The target was an acyl-CoA thioesterase from Sphingomonadales.

Target sequence: MTPFERKITATQDDIDELGHVNNAVWVRWIQDMATAHWTAVADPDHVDAYVWVVTRHEIDYLRAVLPGETVTGHTWVGEAPKGARFDRHVEFVGEDGKPRVRAKTTWAIIDKASGRPIRVPPDVAAPFLK

Starting nanobody, numbered sequentially along the chain: EVKLVESGGGLVQPGGSLRLSCAASGFTFSLYLMGWYRQTPGKQRDLVADISTGGTPAYGDSVKGRFTISRDNTKNTVYLQMNSLKPEDTAVYYCAADYTDYYIESYWGQGTQVTVSS

Backbone model:
């Protein structure tokens, strides 16, 4: 399965006082990867029915990114859901092919109608497992 | 109620340009990731471009360098400038609005047709 990709070029507004992309900006970019993948792939009825909430980020900051650098973000789901939870991987690589940031994010599915976590429906998960 | 209304689609020759607009209402526009996706019959939607709440653009591989996304938070509008259009850019283009801070909640419009043909 080919991972979902986005190319992002860092701007000055992304940069902290240390001269590289701010750690909090990386959290936004990680969440944006998951969001764009969901929006691209999910059945419209599922988008209408469900909300995903972050419960945990595990982030490795491997190499700094400077203003004007372009990274390619890759995201995929490696394992089946566990109850309401679905783990997602995100990796950002530089133009040199070397990793910049690597993350695993745990998402929990909420049924909009009930407002409660539910077991991830198999038909919701299926497009992301292949 | 969230509304996203796309405009600016149409028929254009290869090498031509179009500018798409998406007018948004029913949510605090500046807090949403705004994006353009495209779809051909029988296929998934492909990410064309999106632009973060902080203004950082991101692009799909096939359009980077040819398309430019921008947003005007005072007009609640996101734009897609499409240059150097190719027949493979023919698709329905959808505007999407995604709340993505801490949790994901997503909306999209009904789409606008772009056709690139001789």
């Amino acid at each position: 399965m080919t991972p979902f990709e986005r190319k992002i070029t860092a701007t000055q507004d992304d940069i902290d006082e240390l001269g590289h992309v701010n750690n909090a900006v990386w959290v936004r970019w990680i969440q944006d990867m998951a969001t764009a993948h969901w929006t691209a792939v999910a059945d419209p009825d599922h988008v209408d029915a469900y909300v995903w909430v972050v419960t945990r980020h595990e982030i490795d900051y491997l190499r700094a990114v400077l203003p004007g650098e372009t990274v390619t973000g890759h995201t995929w789901v490696g394992e089946a859901p566990k109850g309401a939870r679905f783990d997602r991987h995100v990796e950002f690589v530089g133009e040199d092919g070397k990793p910049r940031v690597r993350a695993k994010t745990t998402w929990a599915i909420i049924d909009k109608a009930s407002g409660r976590p539910i077991r991830v429906p198999p038909d919701v998960a299926a497009p992301f497992l292949k | 109620e969230v509304k996203l209304v796309e405009s600016g689609g149409g028929l254009v020759q290869p090498g031509g340009s179009l500018r798409l607009s998406c007018a948004a209402s029913g949510f605090t526009f500046s807090l949403y990731l705004m994006g353009w996706y495209r779809q051909t019959p029988g296929k998934q939607r492909d990410l064309v471009a999106d632009i973060s709440t902080g203004g950082t653009p991101a692009y799909g591989d096939s359009v980077k360098g040819r398309f430019t996304i921008s947003r005007d938070n005072t007009k609640n509008t996101v734009y897609l400038q499409m240059n150097s259009l190719k027949p493979e850019d023919t698709a329905v283009y959808y505007c999407a609005a995604d709340y993505t801070d801490y949790y994901i909640e997503s909306y999209w419009g009904q789409g606008t047709q772009v056709t690139v043909s001789s």

Every structure and binding outcome described here was computed, and none was measured in an experiment.

Trial 1 made the mutation I104H in the binder's CDR3 and scored below the starting design, which remained the baseline. Ile104 had rested against the target's Ala34, Thr35, Trp52 and Trp107, while its backbone hydrogen-bonded to that of Trp52. The variant could not be placed reliably on the target, but a polar imidazole was probably a poor substitute for a branched hydrocarbon in this largely nonpolar pocket.

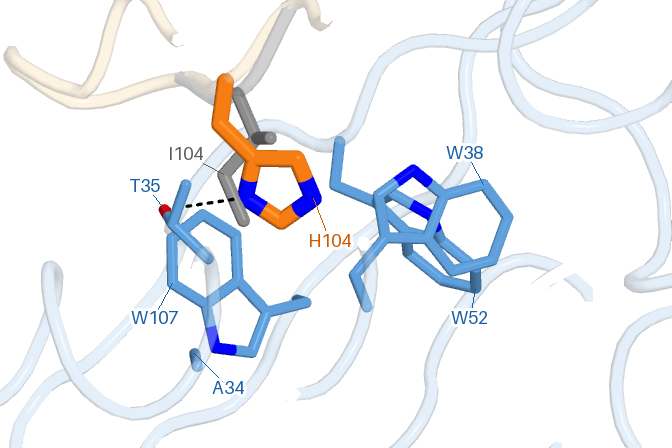
I104H beside target Ala34, Thr35, Trp52 and Trp107, with the old side chain in gray, the new one in orange and target residues in blue. Dashes in these pictures mark polar contacts in a single prediction; only those that persist from model to model count as bonds in the text.

Trial 2 tried S106D, also in CDR3, and was predicted to bind much more weakly than the baseline. Ser106 had formed a hydrogen bond with Thr39 on a target helix. There was no trustworthy pose for the variant. Aspartate is larger, charged and unable to donate a side-chain hydrogen bond, any of which could have hurt.

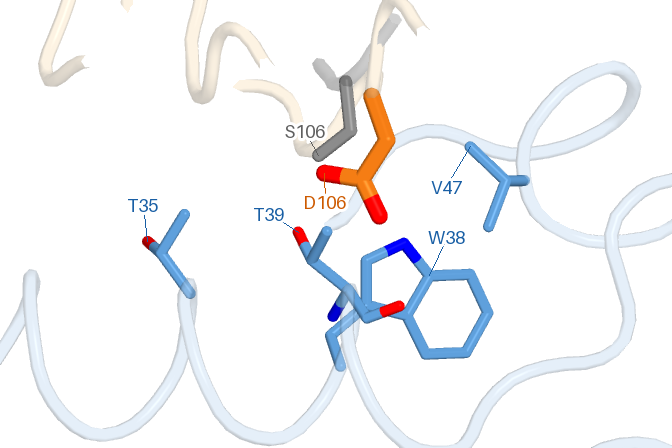
S106D laid onto the earlier design's pose, near target Thr35, Trp38, Thr39 and Val47.

In trial 3, the CDR3 mutation T100S scored above the baseline and was kept. Threonine had hydrogen-bonded to the target's Gln31 and Thr35. Serine kept the bond and packing with Thr35, and replaced the Gln31 bonds with one to target Asp32 and one from its own backbone to target Arg28. Dropping the methyl group may have let the hydroxyl settle better against the helix, although binder Ile104 lost its packing against target Trp52.

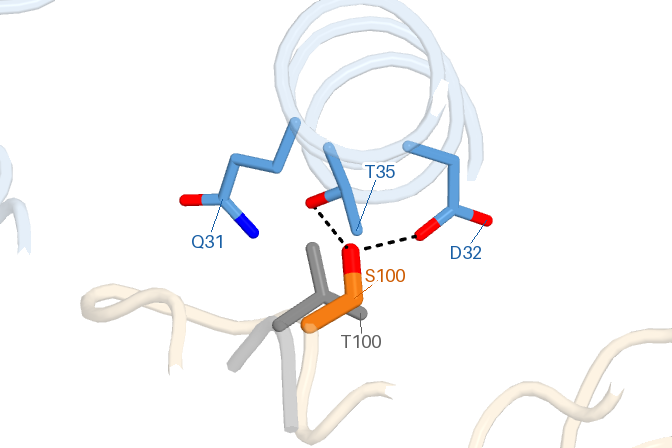
T100S with target Gln31, Asp32 and Thr35.

Trial 4 combined G54S in CDR2 with D101G and E105T in CDR3. It was predicted to bind more tightly and became the baseline. Binder position 54 remained peripheral, near target Asp13, and position 101 gave up a backbone hydrogen bond to target Gln31. Thr105 stayed against target Val51 but lost glutamate's salt bridge to Lys112, while binder Ile104 regained its packing with target Trp52. Shedding two negative charges or freeing the loop may have helped, but no single mutation could be credited.

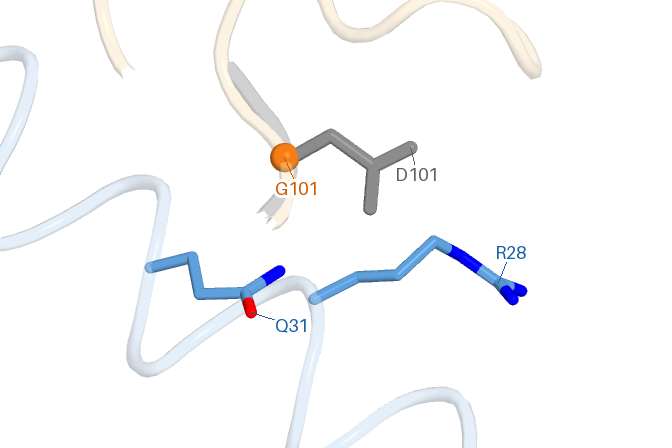
D101G with target Arg28 and Gln31.

A58Y in CDR2, tested in trial 5, scored far below the baseline. Alanine had touched target Ile8, whereas tyrosine lay against Arg6. Some contacts appeared around CDR3, but binder Leu33 lost the target's Asp32 and Thr35, and binder Leu47 lost Phe4. The bulky ring may have wedged this side of the interface apart.

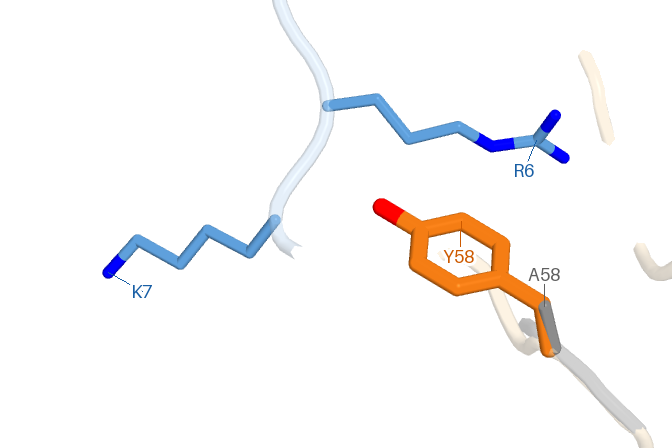
A58Y near target Arg6 and Lys7, with the old binder laid onto the new pose.

Trial 6 put A58Y together with S100N and S106T, and the result was predicted to bind far more weakly. The two CDR3 serines had supplied hydrogen bonds along the target helix, to Gln31, Asp32, Thr35 and Thr39. No dependable pose showed what became of these. Since A58Y had already done badly alone, the trial said little about either serine replacement.

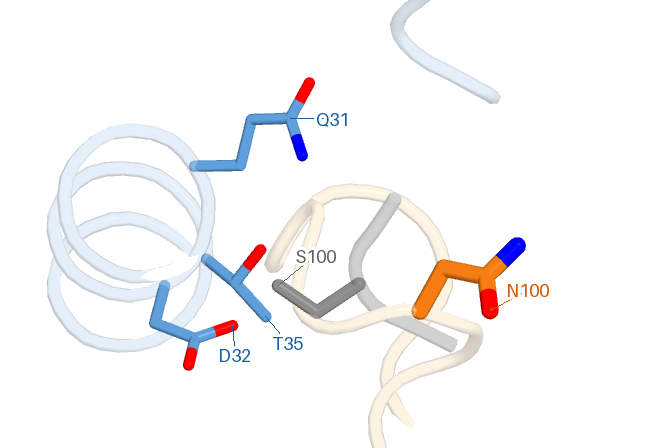
S100N laid onto the earlier design's pose, beside target Gln31, Asp32 and Thr35.

Trial 7 introduced S100D alone, which scored far below the baseline. Ser100 had been hydrogen-bonded to the target's Asp32, Thr35 and Gln31 backbone. The variant's placement was uncertain, but a carboxylate here would plausibly repel Asp32, as well as removing a hydroxyl that could donate a bond to it.

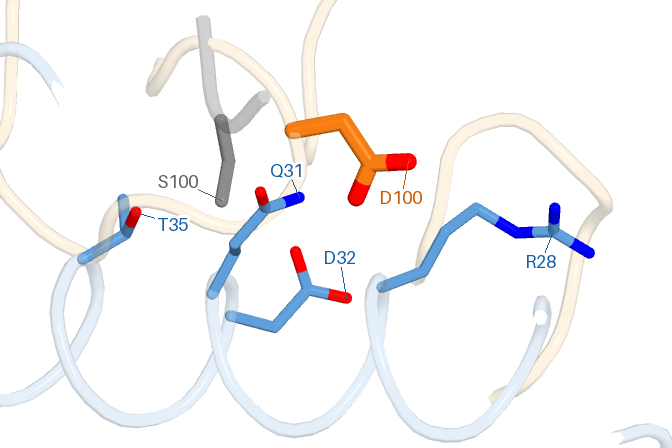
S100D laid onto the earlier design's pose, with target Arg28, Gln31, Asp32 and Thr35.

With D50E in CDR2, trial 8 was predicted to bind much more weakly. Asp50 had formed a salt bridge with target Arg6, which glutamate only grazed. The binder shifted, gaining hydrogen bonds to target Lys112 but losing packing made by its own Leu33 and Leu47. The charge was unchanged, so the salt bridge apparently depended on side-chain length too.

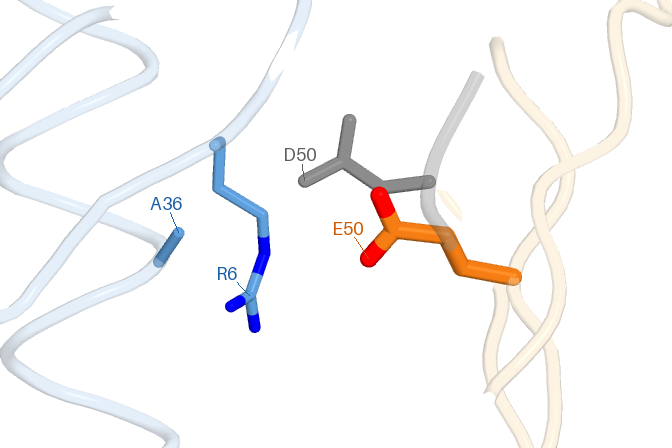
D50E with target Arg6 and Ala36.

Trial 9 moved to CDR1 with L33E and scored far below the baseline. Leucine had lain against the target's Asp32 and Thr35. No reliable complex emerged for the variant, though a likely explanation was that glutamate removed nonpolar packing and brought a negative charge next to Asp32.

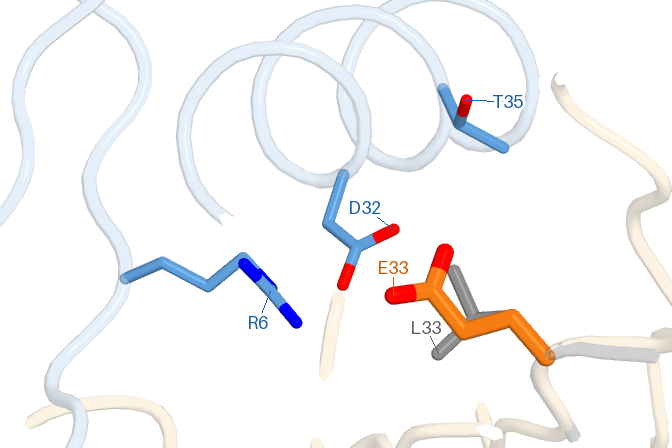
L33E laid onto the earlier design's pose, near target Arg6, Asp32 and Thr35.

Trial 10 made D98H in CDR3, was predicted to bind much more tightly, and became the baseline. Aspartate had touched target Thr35 and hydrogen-bonded to Thr39. Histidine instead packed against Thr39, and the pose moved. Binder Leu33 exchanged target Asp32 for Ala36, while framework Tyr37 traded its packing against target Thr39 and Ala40 for a hydrogen bond to the Thr39 backbone and contact with Pro44. The gain may have come from this reseating, from removing a charge facing an acidic surface, or from both.

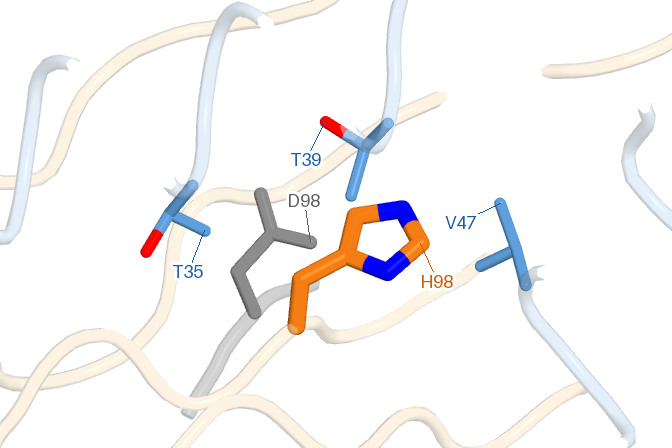
D98H with target Thr35, Thr39 and Val47.

In trial 11, I104F scored far below the new baseline. Phenylalanine preserved the backbone bond to target Trp52 and the packing with Thr35, Trp52 and Trp107, but touched Trp38 in place of Ala34. Contact with target Val51 passed from binder Thr105 to Tyr103. These modest changes did not readily explain so large a drop, although the flat ring may have fitted the pocket less well.

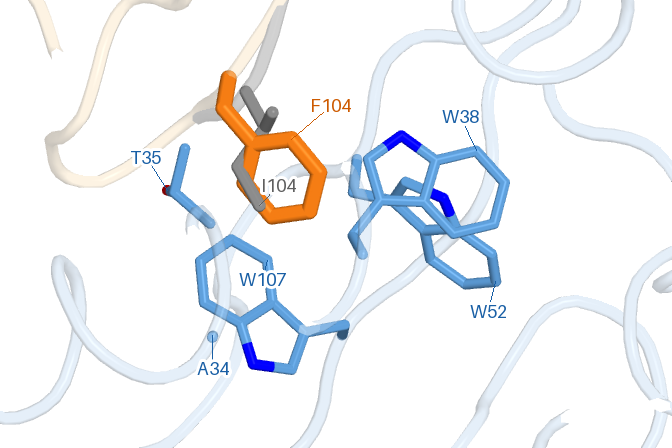
I104F among target Ala34, Thr35, Trp38, Trp52 and Trp107.

Trial 12, T56E in CDR2, scored about level with the baseline and was not carried forward. Threonine had only brushed target Lys7, and glutamate made similarly marginal contact with Lys7 and Thr9. No salt bridge formed despite the nearby lysine, consistent with a position that contributed little in this pose.

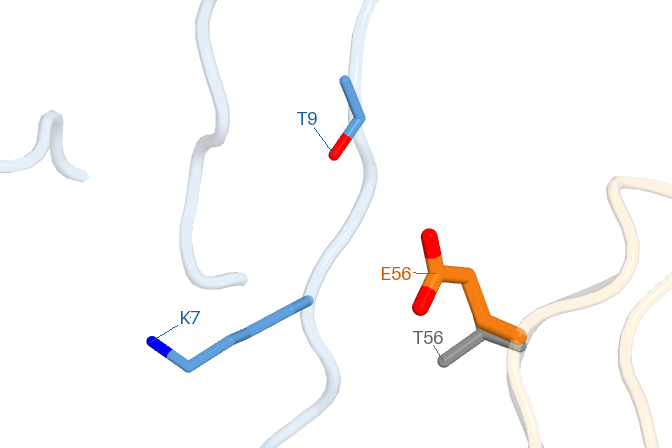
T56E with target Lys7 and Thr9.

The CDR3 mutation G101H, in trial 13, was predicted to bind more weakly. Glycine had made only glancing contact with the target's Gln31 and Trp107, whereas histidine formed a backbone hydrogen bond to Gln31. The contacts therefore did not account for the loss. One possibility was that the loop preferred a conformation that glycine adopts more easily.

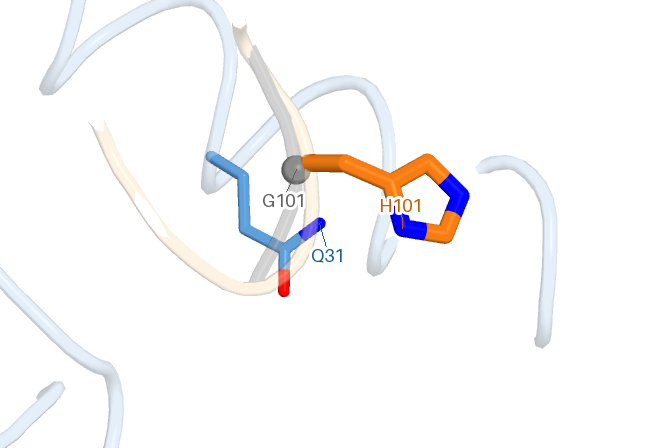
G101H beside target Gln31.

Trial 14 brought together A58Q, Y103I and I104F and scored far below the baseline. Gln58 reached the target's Phe4 and Arg6, Ile103 kept tyrosine's contact with target Val53, and Phe104 left target Ala34 and Trp107 for Trp38, Thr39 and Val47. Binder Arg45 gained a salt bridge to target Asp48, but binder Tyr37 lost its bond to Thr39. I104F had been very costly alone and might have sufficed here, leaving the effects of the other two unresolved.

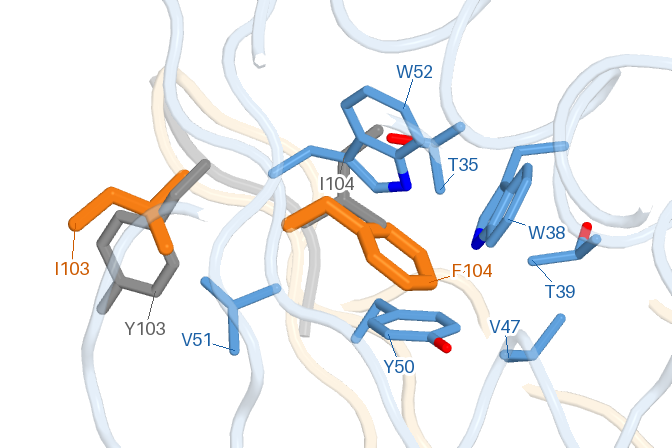
I104F and Y103I with target residues including Trp38, Thr39, Val47, Val51 and Trp52.

For trial 15 the mutation was G101E, and predicted binding was far weaker than the baseline's. Like histidine, glutamate made a backbone hydrogen bond to target Gln31. However, binder Ser100 lost its bond to target Thr35, and binder Leu33 and Tyr37 lost their packing against Thr35 and Pro44, respectively. A side chain here may have strained the loop, with the negative charge adding a further penalty.

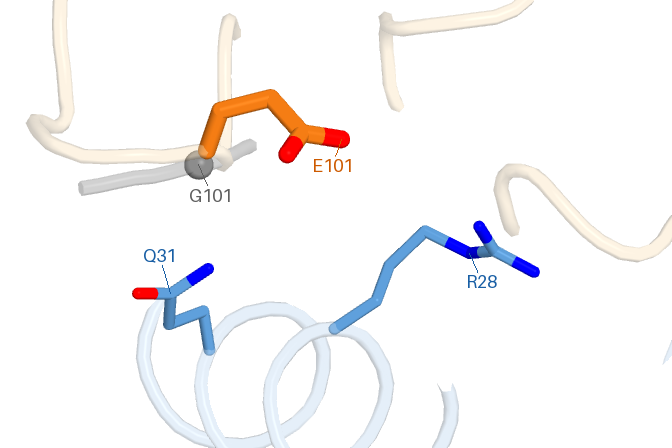
G101E with target Arg28 and Gln31.

Trial 16 tested I104L, which scored below the baseline. Leucine retained the backbone bond to target Trp52 and touched Thr35 and Trp38, but lost the packing against Ala34, Trp52 and Trp107. Leucine and isoleucine are isomers, so the result suggested that the pocket was sensitive to where the side chain branched.

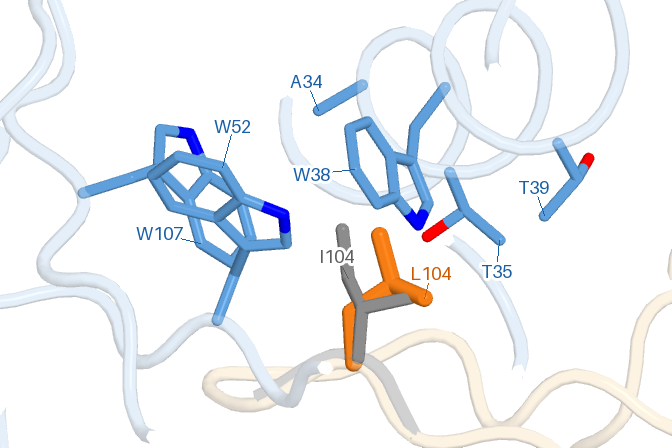
I104L among target Ala34, Thr35, Trp38, Thr39, Trp52 and Trp107.

The best design overall came from trial 10. It carried G54S, D98H, T100S, D101G and E105T, and was predicted to bind much more tightly than the starting nanobody, with a confidently modelled interface.

Final sequence: EVKLVESGGGLVQPGGSLRLSCAASGFTFSLYLMGWYRQTPGKQRDLVADISTSGTPAYGDSVKGRFTISRDNTKNTVYLQMNSLKPEDTAVYYCAAHYSGYYITSYWGQGTQVTVSS

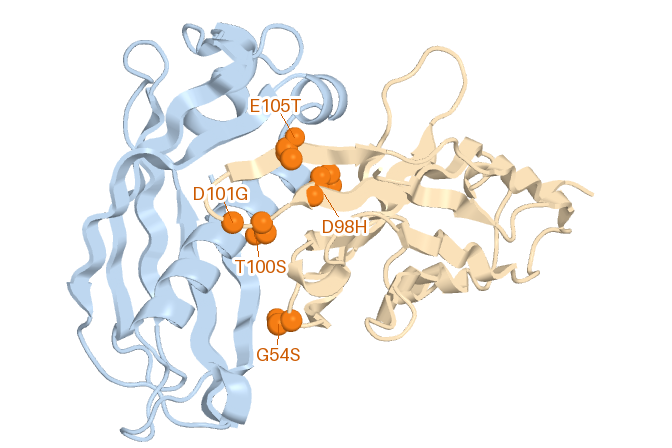
The whole final complex, with the target in pale blue, the binder in pale orange and the side chains that differ from the start as orange spheres.

Taken together, the predictions favored a binder whose CDR3 paired with a target strand, through backbone bonds from Tyr102 to target Val54 and from Ile104 to target Trp52. Isoleucine suited the pocket at position 104 better than histidine, phenylalanine or leucine did. Along the target helix from Asp32 to Thr39, the preferred binder residues were a nonpolar leucine at 33, histidine in place of aspartate at 98 and a small hydroxyl-bearing serine at 100, followed by glycine at 101.

Around that core, the favored design kept a short aspartate at 50 to pair with target Arg6, and serine at 106, whose backbone ended up bonded to target Lys112. Its framework also took part, with Tyr37, Arg45 and Trp108 gathered around target Pro44, and Arg45 forming a salt bridge to target Asp45. The predictions argued against acidic side chains at binder positions 33, 98, 100, 101 and 106, a longer acid at 50 and, at least in the earlier pose, a bulky tyrosine at 58.